# Redesigning a nanobody against arsenate reductase

The target was a bacterial arsenate reductase: MSQAKIYYNPRCSKSRATLKLLQEQGVEVETINYLENPPTSEELDNICQGLGIEPIALIRTKEKRFSELGLSISQPLSREKWFEIMIQNPILIERPIVVYQNKVVLGRPPENVLDILK

The starting nanobody, numbered sequentially along its chain, was: QVQLVESGGALVQPGGSLRLSCAASGFTSRPNLMRWYRQAPGKEREWVAGMMVGLDILSYEDSVKGRFTISRDDARNTVYLQMNSLKPEDTAVYYCNVEARRNYWGQGTQVTVSS

Predicted structure:
Amino acid sequence: MSQAKIYYNPRCSKSRATLKLLQEQGVEVETINYLENPPTSEELDNICQGLGIEPIALIRTKEKRFSELGLSISQPLSREKWFEIMIQNPILIERPIVVYQNKVVLGRPPENVLDILK
Amino acid sequence: QVQLVESGGALVQPGGSLRLSCAASGFTSRPNLMRWYRQAPGKEREWVAGMMVGLDILSYEDSVKGRFTISRDDARNTVYLQMNSLKPEDTAVYYCNVEARRNYWGQGTQVTVSS
């Protein structure tokens, strides 16, 4: 029986709702507070590939930290540089992220998680 | 104790160049960001340029792109701002800022661009 992984912020309501939905479905869930234990570059790359997005789409660009770093959404950085920015500034990482088997979803809205349990 | 000492500010004519230096010492935590800010009389302090330490990521405010260059001498723990093609609008007190768990500020160095 496979275990799901959720990268979440316990202070985020969508994170808590997504975790609750997984638990209600009887799924064993490994929780990761990404603010304390950010994903590796390889994990972030796998997440972006699974979501079908470029790294900038995983970044919370409206966070004060984004502007404090002098960043812009059009800045021509490599994938690897964007991942390192997220690792060093994990508040920027969009959440919650659920990984189950070979599938990845964002729990925004939380109900998206039900799609990967199929 | 953490110390940031800026130098290199001067009076220059429009079109001139200056190189500002910020010598950093006394840090017990590795710096995360090294930045330059400026404040003209009667205006708010504004960000000019920044460097994310260890990532080789440099960022610039739009009005200085192509004219200003931020750089670092790791061996001397010194951050530079090379300012070329200076304009009267660049007149300000320039401040060094270093983030290492907290934000630290220097005392500032005056740059005046005038005929």

All structures and effects on binding described here were computed, and none was measured in an experiment.

1. The first step made two replacements in the nanobody's CDR2, Asp56→Gly and Ser59→Ile. Asp56 had only grazed the target's Lys81, whereas Ser59 had rested against target Gly70 and hydrogen-bonded to its backbone and to Gln75. Predicted affinity was lower, and the starting design was kept. The variant could not be placed reliably on the target, but losing the serine hydroxyl was one plausible cost.

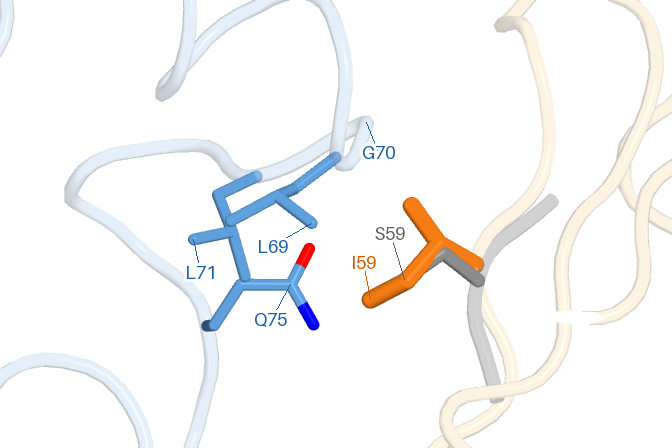
Ser59→Ile near target Gly70 and Gln75, with the old side chain in gray, the new one in orange and target residues in blue. In every panel, a dashed line is a polar contact in that particular model; only those that persist from model to model count as bonds in the text.

2. Asp56→Glu was then paired with Ile57→Trp. Next to the lightly engaged aspartate, Ile57 had lain against the target's Lys81 and Ile85. The pair came out behind the starting design in the prediction. No dependable binding mode emerged, although an indole may simply have been too large for the space that isoleucine filled.

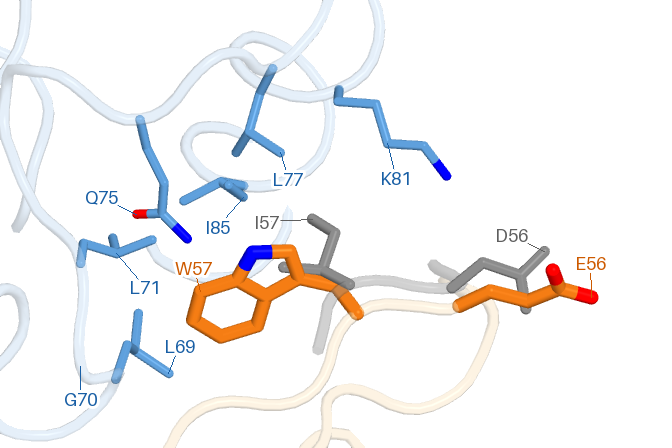
Ile57→Trp and Asp56→Glu beside target Leu77, Lys81 and Ile85.

3. Met52→Ile changed a single CDR2 residue that had touched the target's helical residues Leu69 and Ile85. Predicted affinity was higher, making this the best design so far. Ile52 retained only the contact with Leu69, so added contacts did not explain the gain. Perhaps the stiffer, branched side chain gave up less freedom than methionine on settling against this hydrophobic patch.

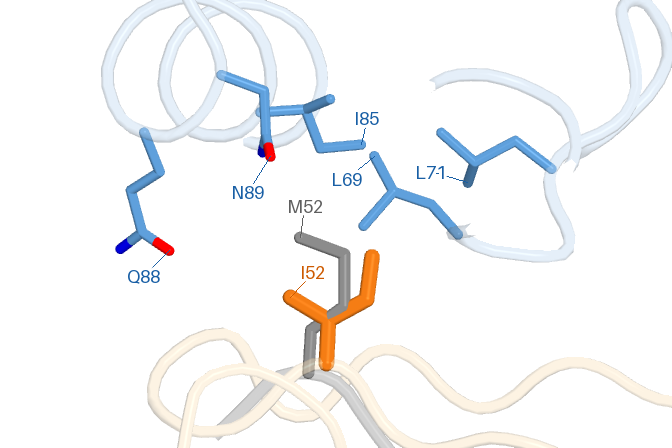
Met52→Ile with target Leu69, Leu71 and Ile85.

4. With Ile52 in place, CDR1 received Leu33→Arg and Arg35→Lys. Leu33 had leaned on target Leu69, and Arg35 had donated a hydrogen bond to the backbone of target Glu68. The replacements were expected to reduce affinity sharply and were dropped. The complex was too uncertain to interpret, but a charge beside Leu69 could have been costly, and the shorter lysine might have missed the backbone.

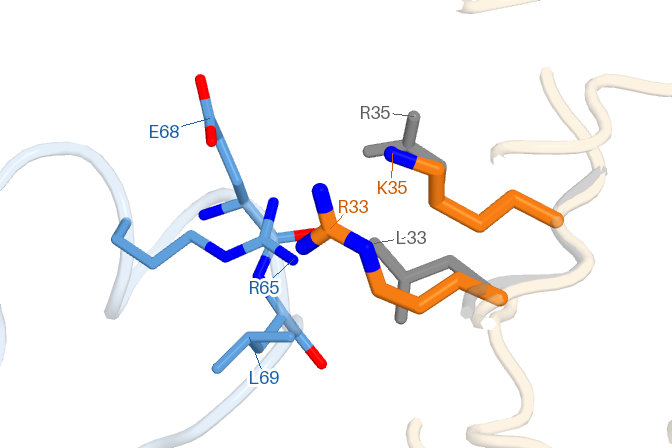
Leu33→Arg and Arg35→Lys, laid onto the earlier design's pose, near target Arg65, Glu68 and Leu69.

5. This step introduced Leu55→Trp and Asp56→Trp. In the best design so far, Leu55 had contacted target Glu84, Ile85 and Gln88 while its backbone hydrogen-bonded to Lys81, which Asp56 just brushed. The variant fell far behind in the prediction. It had no trustworthy placement, and two adjacent indoles may have been more than the loop could fit against the target helix.

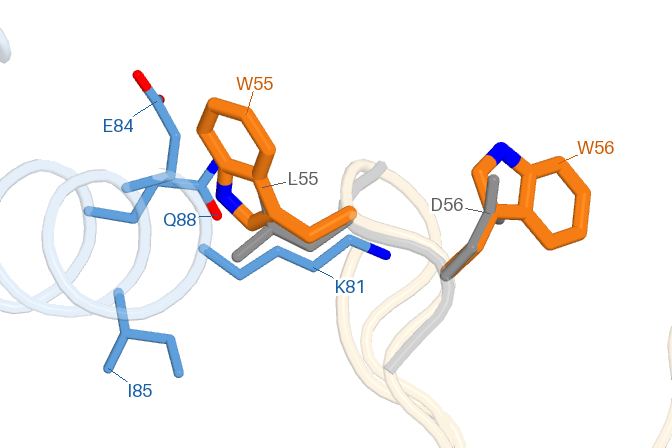
Leu55→Trp and Asp56→Trp, superimposed on the earlier design's pose, with target Lys81, Glu84, Ile85 and Gln88.

6. Ser59→Pro was tried alone, at the serine that had hydrogen-bonded to the target's Gly70 backbone and Gln75. It was predicted to be very harmful. Although the bound arrangement was unresolved, the chemistry suggested a reason: proline has no hydroxyl to make those bonds, and its ring could also have distorted the nanobody's strand.

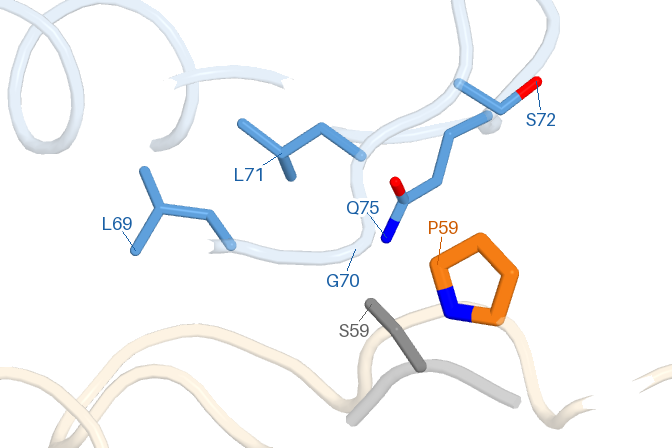
Ser59→Pro next to target Gly70, Ser72 and Gln75.

7. Gly54→Ser and Ile57→Val came next. Gly54 had made no lasting contact, while Ile57 by then had touched target Leu77, Lys81 and Ile85. Together they were expected to enhance affinity, and both were carried forward. Ser54 formed a hydrogen bond to target Gln88, Val57 kept only Leu77, and the nanobody's Ile52 now reached Ile85. The new bond, a better seating of the trimmed loop, or both could have accounted for the gain.

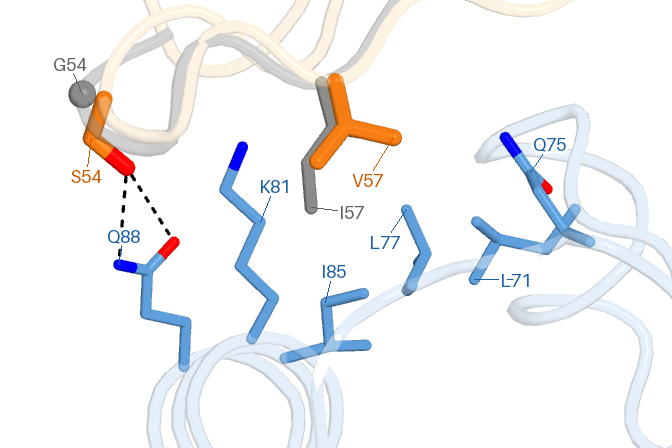
Ile57→Val and Gly54→Ser among target Leu77, Lys81, Ile85 and Gln88.

8. Three replacements were combined: Leu33→Phe, Ser54→Lys and the reversal Val57→Ile. The old residues had engaged target Leu69, Gln88 and Leu77, respectively. Predicted affinity was much lower than for the design from step 7, and no reliable contacts could be read. Isoleucine had been accommodated at position 57 before, so suspicion fell more on the long, charged lysine or the phenyl ring, though neither was tested alone.

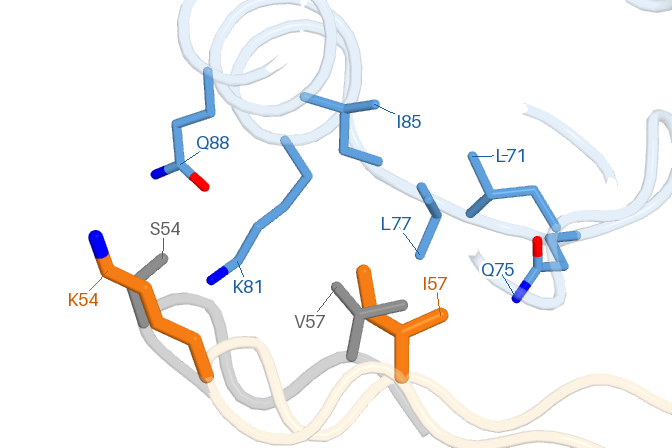
Val57→Ile and Ser54→Lys in the vicinity of target Leu77, Ile85 and Gln88.

9. Pro31→Ile in CDR1 accompanied Leu55→Pro and Tyr's introduction next door, Asp56→Tyr. Pro31 had had no stable partner, Leu55 had met target Glu84 and Ile85 and bonded through its backbone to Lys81, and Asp56 had skimmed that lysine. The combination came out ahead in the prediction and became the best design so far. Pro55 nestled against Lys81, Glu84 and Ile85, Tyr56 took over the backbone bond to Lys81, and Ile31 remained unengaged. The nanobody's Ser54 switched its hydrogen bond from Gln88 to Glu84, its Arg30 picked up Gln88, and its Ile52 traded Ile85 for Leu71. Proline may have fixed the loop in a shape that suited the helix, but the three contributions could not be separated.

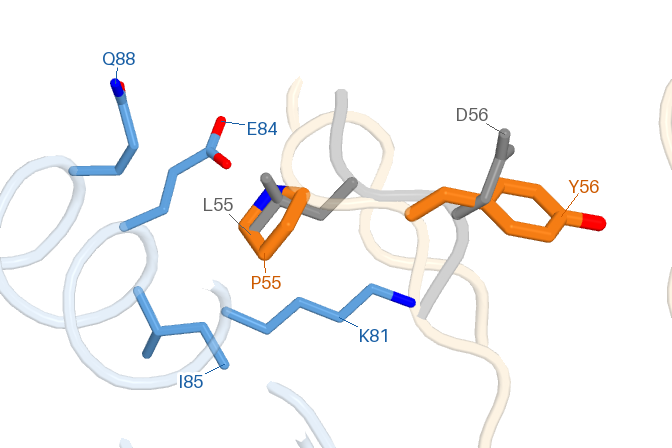
Leu55→Pro and Asp56→Tyr facing target Lys81, Glu84, Ile85 and Gln88.

10. The same two CDR2 positions then underwent Pro55→Gly and Tyr56→Glu. Proline had covered target Lys81, Glu84 and Ile85, and the tyrosine backbone had bonded to Lys81. A large drop in affinity was predicted, with no credible geometry for the complex. Glycine would have removed the ring's nonpolar surface and loosened the loop, which may have contributed.

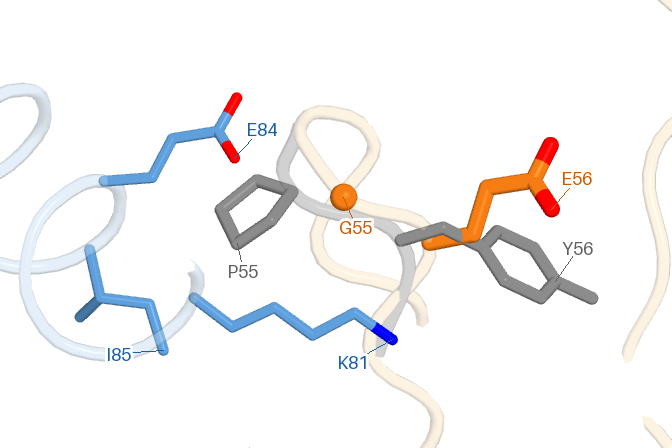
Pro55→Gly and Tyr56→Glu opposite target Lys81, Glu84 and Ile85.

11. Ser54→Val, Pro55→Phe and Tyr56→Phe altered three consecutive residues. Ser54 had hydrogen-bonded to target Glu84, Pro55 had sat on the same helix, and Tyr56 had held Lys81 through its main chain. The set was predicted to be strongly harmful. Its position on the target remained uncertain, but valine could not have made serine's side-chain bond, and phenylalanine at 55 may have been too bulky, as suspected for tryptophan.

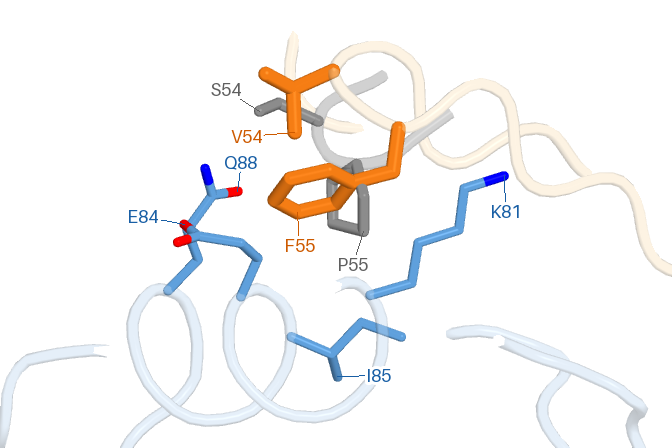
Pro55→Phe and Ser54→Val alongside target Lys81, Glu84, Ile85 and Gln88.

12. Ser54→Pro was made with Leu58→Tyr. The serine had bonded to target Glu84, and the backbone of Leu58 to target Gln75. This variant came out far behind the best design so far in the prediction. Tyr58 preserved the bond to Gln75, but Pro54 made only glancing contact with Gln88, and the nanobody's Tyr56 lost its backbone bond to Lys81. A second consecutive proline probably bent the loop away from its partners, besides removing a hydroxyl.

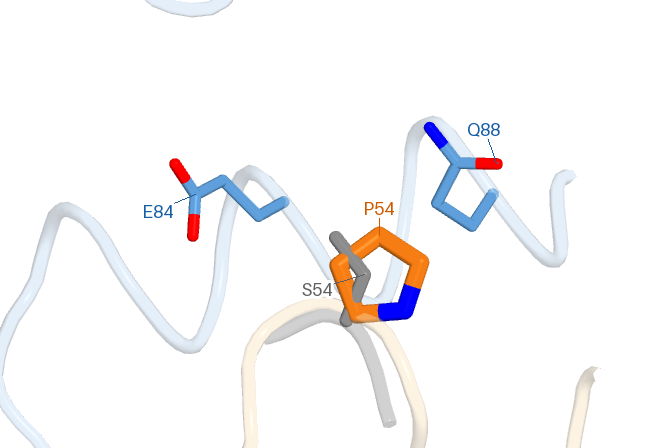
Ser54→Pro with target Glu84 and Gln88.

13. This step combined Pro55→Val, Tyr56→Glu and, in CDR3, Asn103→Asp. Pro55 had touched target Lys81, Glu84 and Ile85, Tyr56 had bonded to Lys81, and Asn103 had had no regular contact. Predicted affinity was lower. Val55 kept proline's partners and made the backbone bond to Lys81 itself, while neither new acid engaged the target. The nanobody's Ile52 regained Ile85, but its Ser54 and Leu58 lost their bonds to Glu84 and Gln75. Valine thus seemed to fit locally, in a loop that was less well aligned overall.

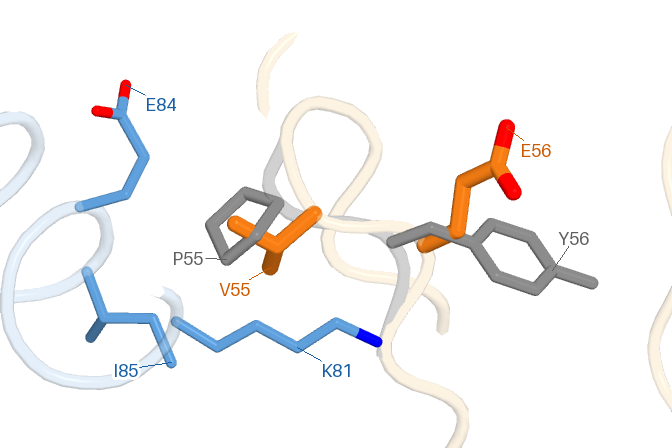
Pro55→Val and Tyr56→Glu beside target Lys81, Glu84 and Ile85.

14. Leu33→Phe returned, now with Ser59→Thr. Leu33 had contacted target Leu69, and Ser59 had lain against target Gly70 with a hydrogen bond to its backbone. The pair was expected to reduce affinity and was not kept. Both new side chains touched the same partners, but the bond to Gly70 disappeared, as did that from the nanobody's Leu58 to Gln75. Threonine's extra methyl may have hindered a close approach to this target loop, although phenylalanine could have shared the cost.

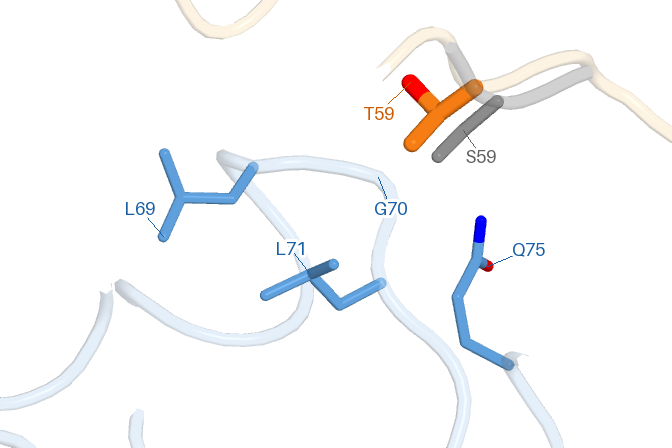
Ser59→Thr near target Leu69, Gly70, Leu71 and Gln75.

15. Leu33→Ile was the sole replacement here, again at the residue resting on target Leu69. The prediction put it behind the best design so far. Ile33 still touched Leu69, but the nanobody's Arg35 now lay close to target Arg65. Moving the side-chain branch may have shifted the fit enough to bring these two positive charges together.

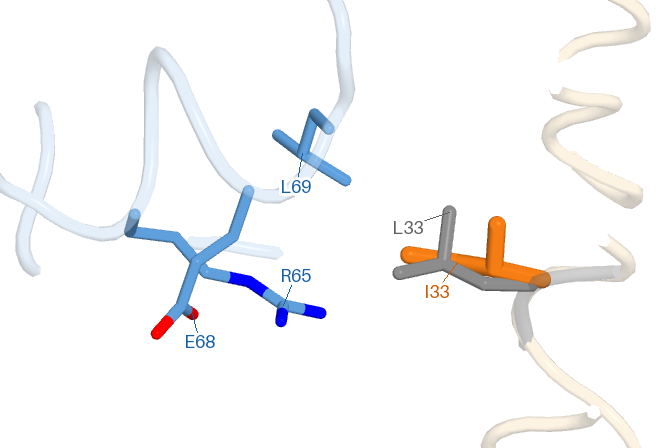
Leu33→Ile with target Arg65, Glu68 and Leu69.

16. Leu33→Ile was also tried with Leu58→Asp. The two leucines had provided, respectively, a contact with target Leu69 and a backbone hydrogen bond to target Gln75. Their replacement was predicted to be harmful. Both interactions survived, so the contacts offered no explanation, although the outcome agreed with that for isoleucine alone.

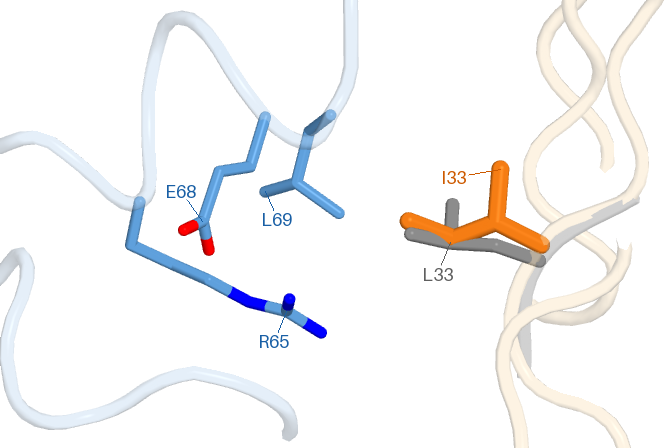
Leu33→Ile from the double replacement, near target Arg65, Glu68 and Leu69.

The best design overall came from step 9 and carried Pro31→Ile, Met52→Ile, Gly54→Ser, Leu55→Pro, Asp56→Tyr and Ile57→Val. Its predicted affinity was much higher than that of the starting nanobody, and its interface was modelled with moderate confidence.

Its sequence was: QVQLVESGGALVQPGGSLRLSCAASGFTSRINLMRWYRQAPGKEREWVAGMIVSPYVLSYEDSVKGRFTISRDDARNTVYLQMNSLKPEDTAVYYCNVEARRNYWGQGTQVTVSS

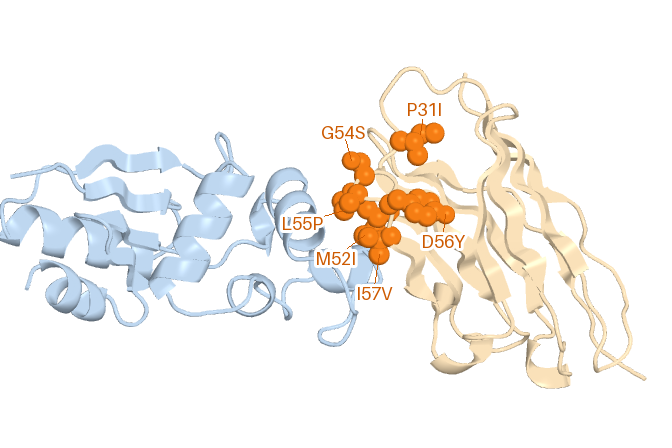
The whole final complex, with the target in pale blue, the nanobody in pale orange and side chains that differ from the start as orange spheres.

The predictions favored a binder that engaged this target mainly through CDR2, with aliphatic side chains on the target's leucines: Leu33 of CDR1 on Leu69, Ile52 on Leu69 and Leu71, and Val57 on Leu77. Against the target helix bearing Lys81, Glu84 and Ile85, they favored a small hydrogen-bonding serine at 54, a compact proline at 55 and a backbone at 56 positioned to reach Lys81. Of the retained replacements, only Ile52 was shown to be favored on its own.

Polar contacts surrounded this core. The nanobody's Ser59 and Arg35 bonded to the target backbone at Gly70 and Glu68, its Leu58 backbone to Gln75 and its Arg30 to Gln88. Its Glu99 formed a salt bridge with Arg65 and its framework Trp47 covered Gly70, though neither was varied.

The predictions argued for keeping leucine at 33 and serine at 59, since even close analogues appeared only in variants that fell behind. They disfavored proline at 59 and, on the less direct evidence of combined replacements, aromatic rings or glycine at 55, tryptophan at 57, and lysine, valine or proline at 54.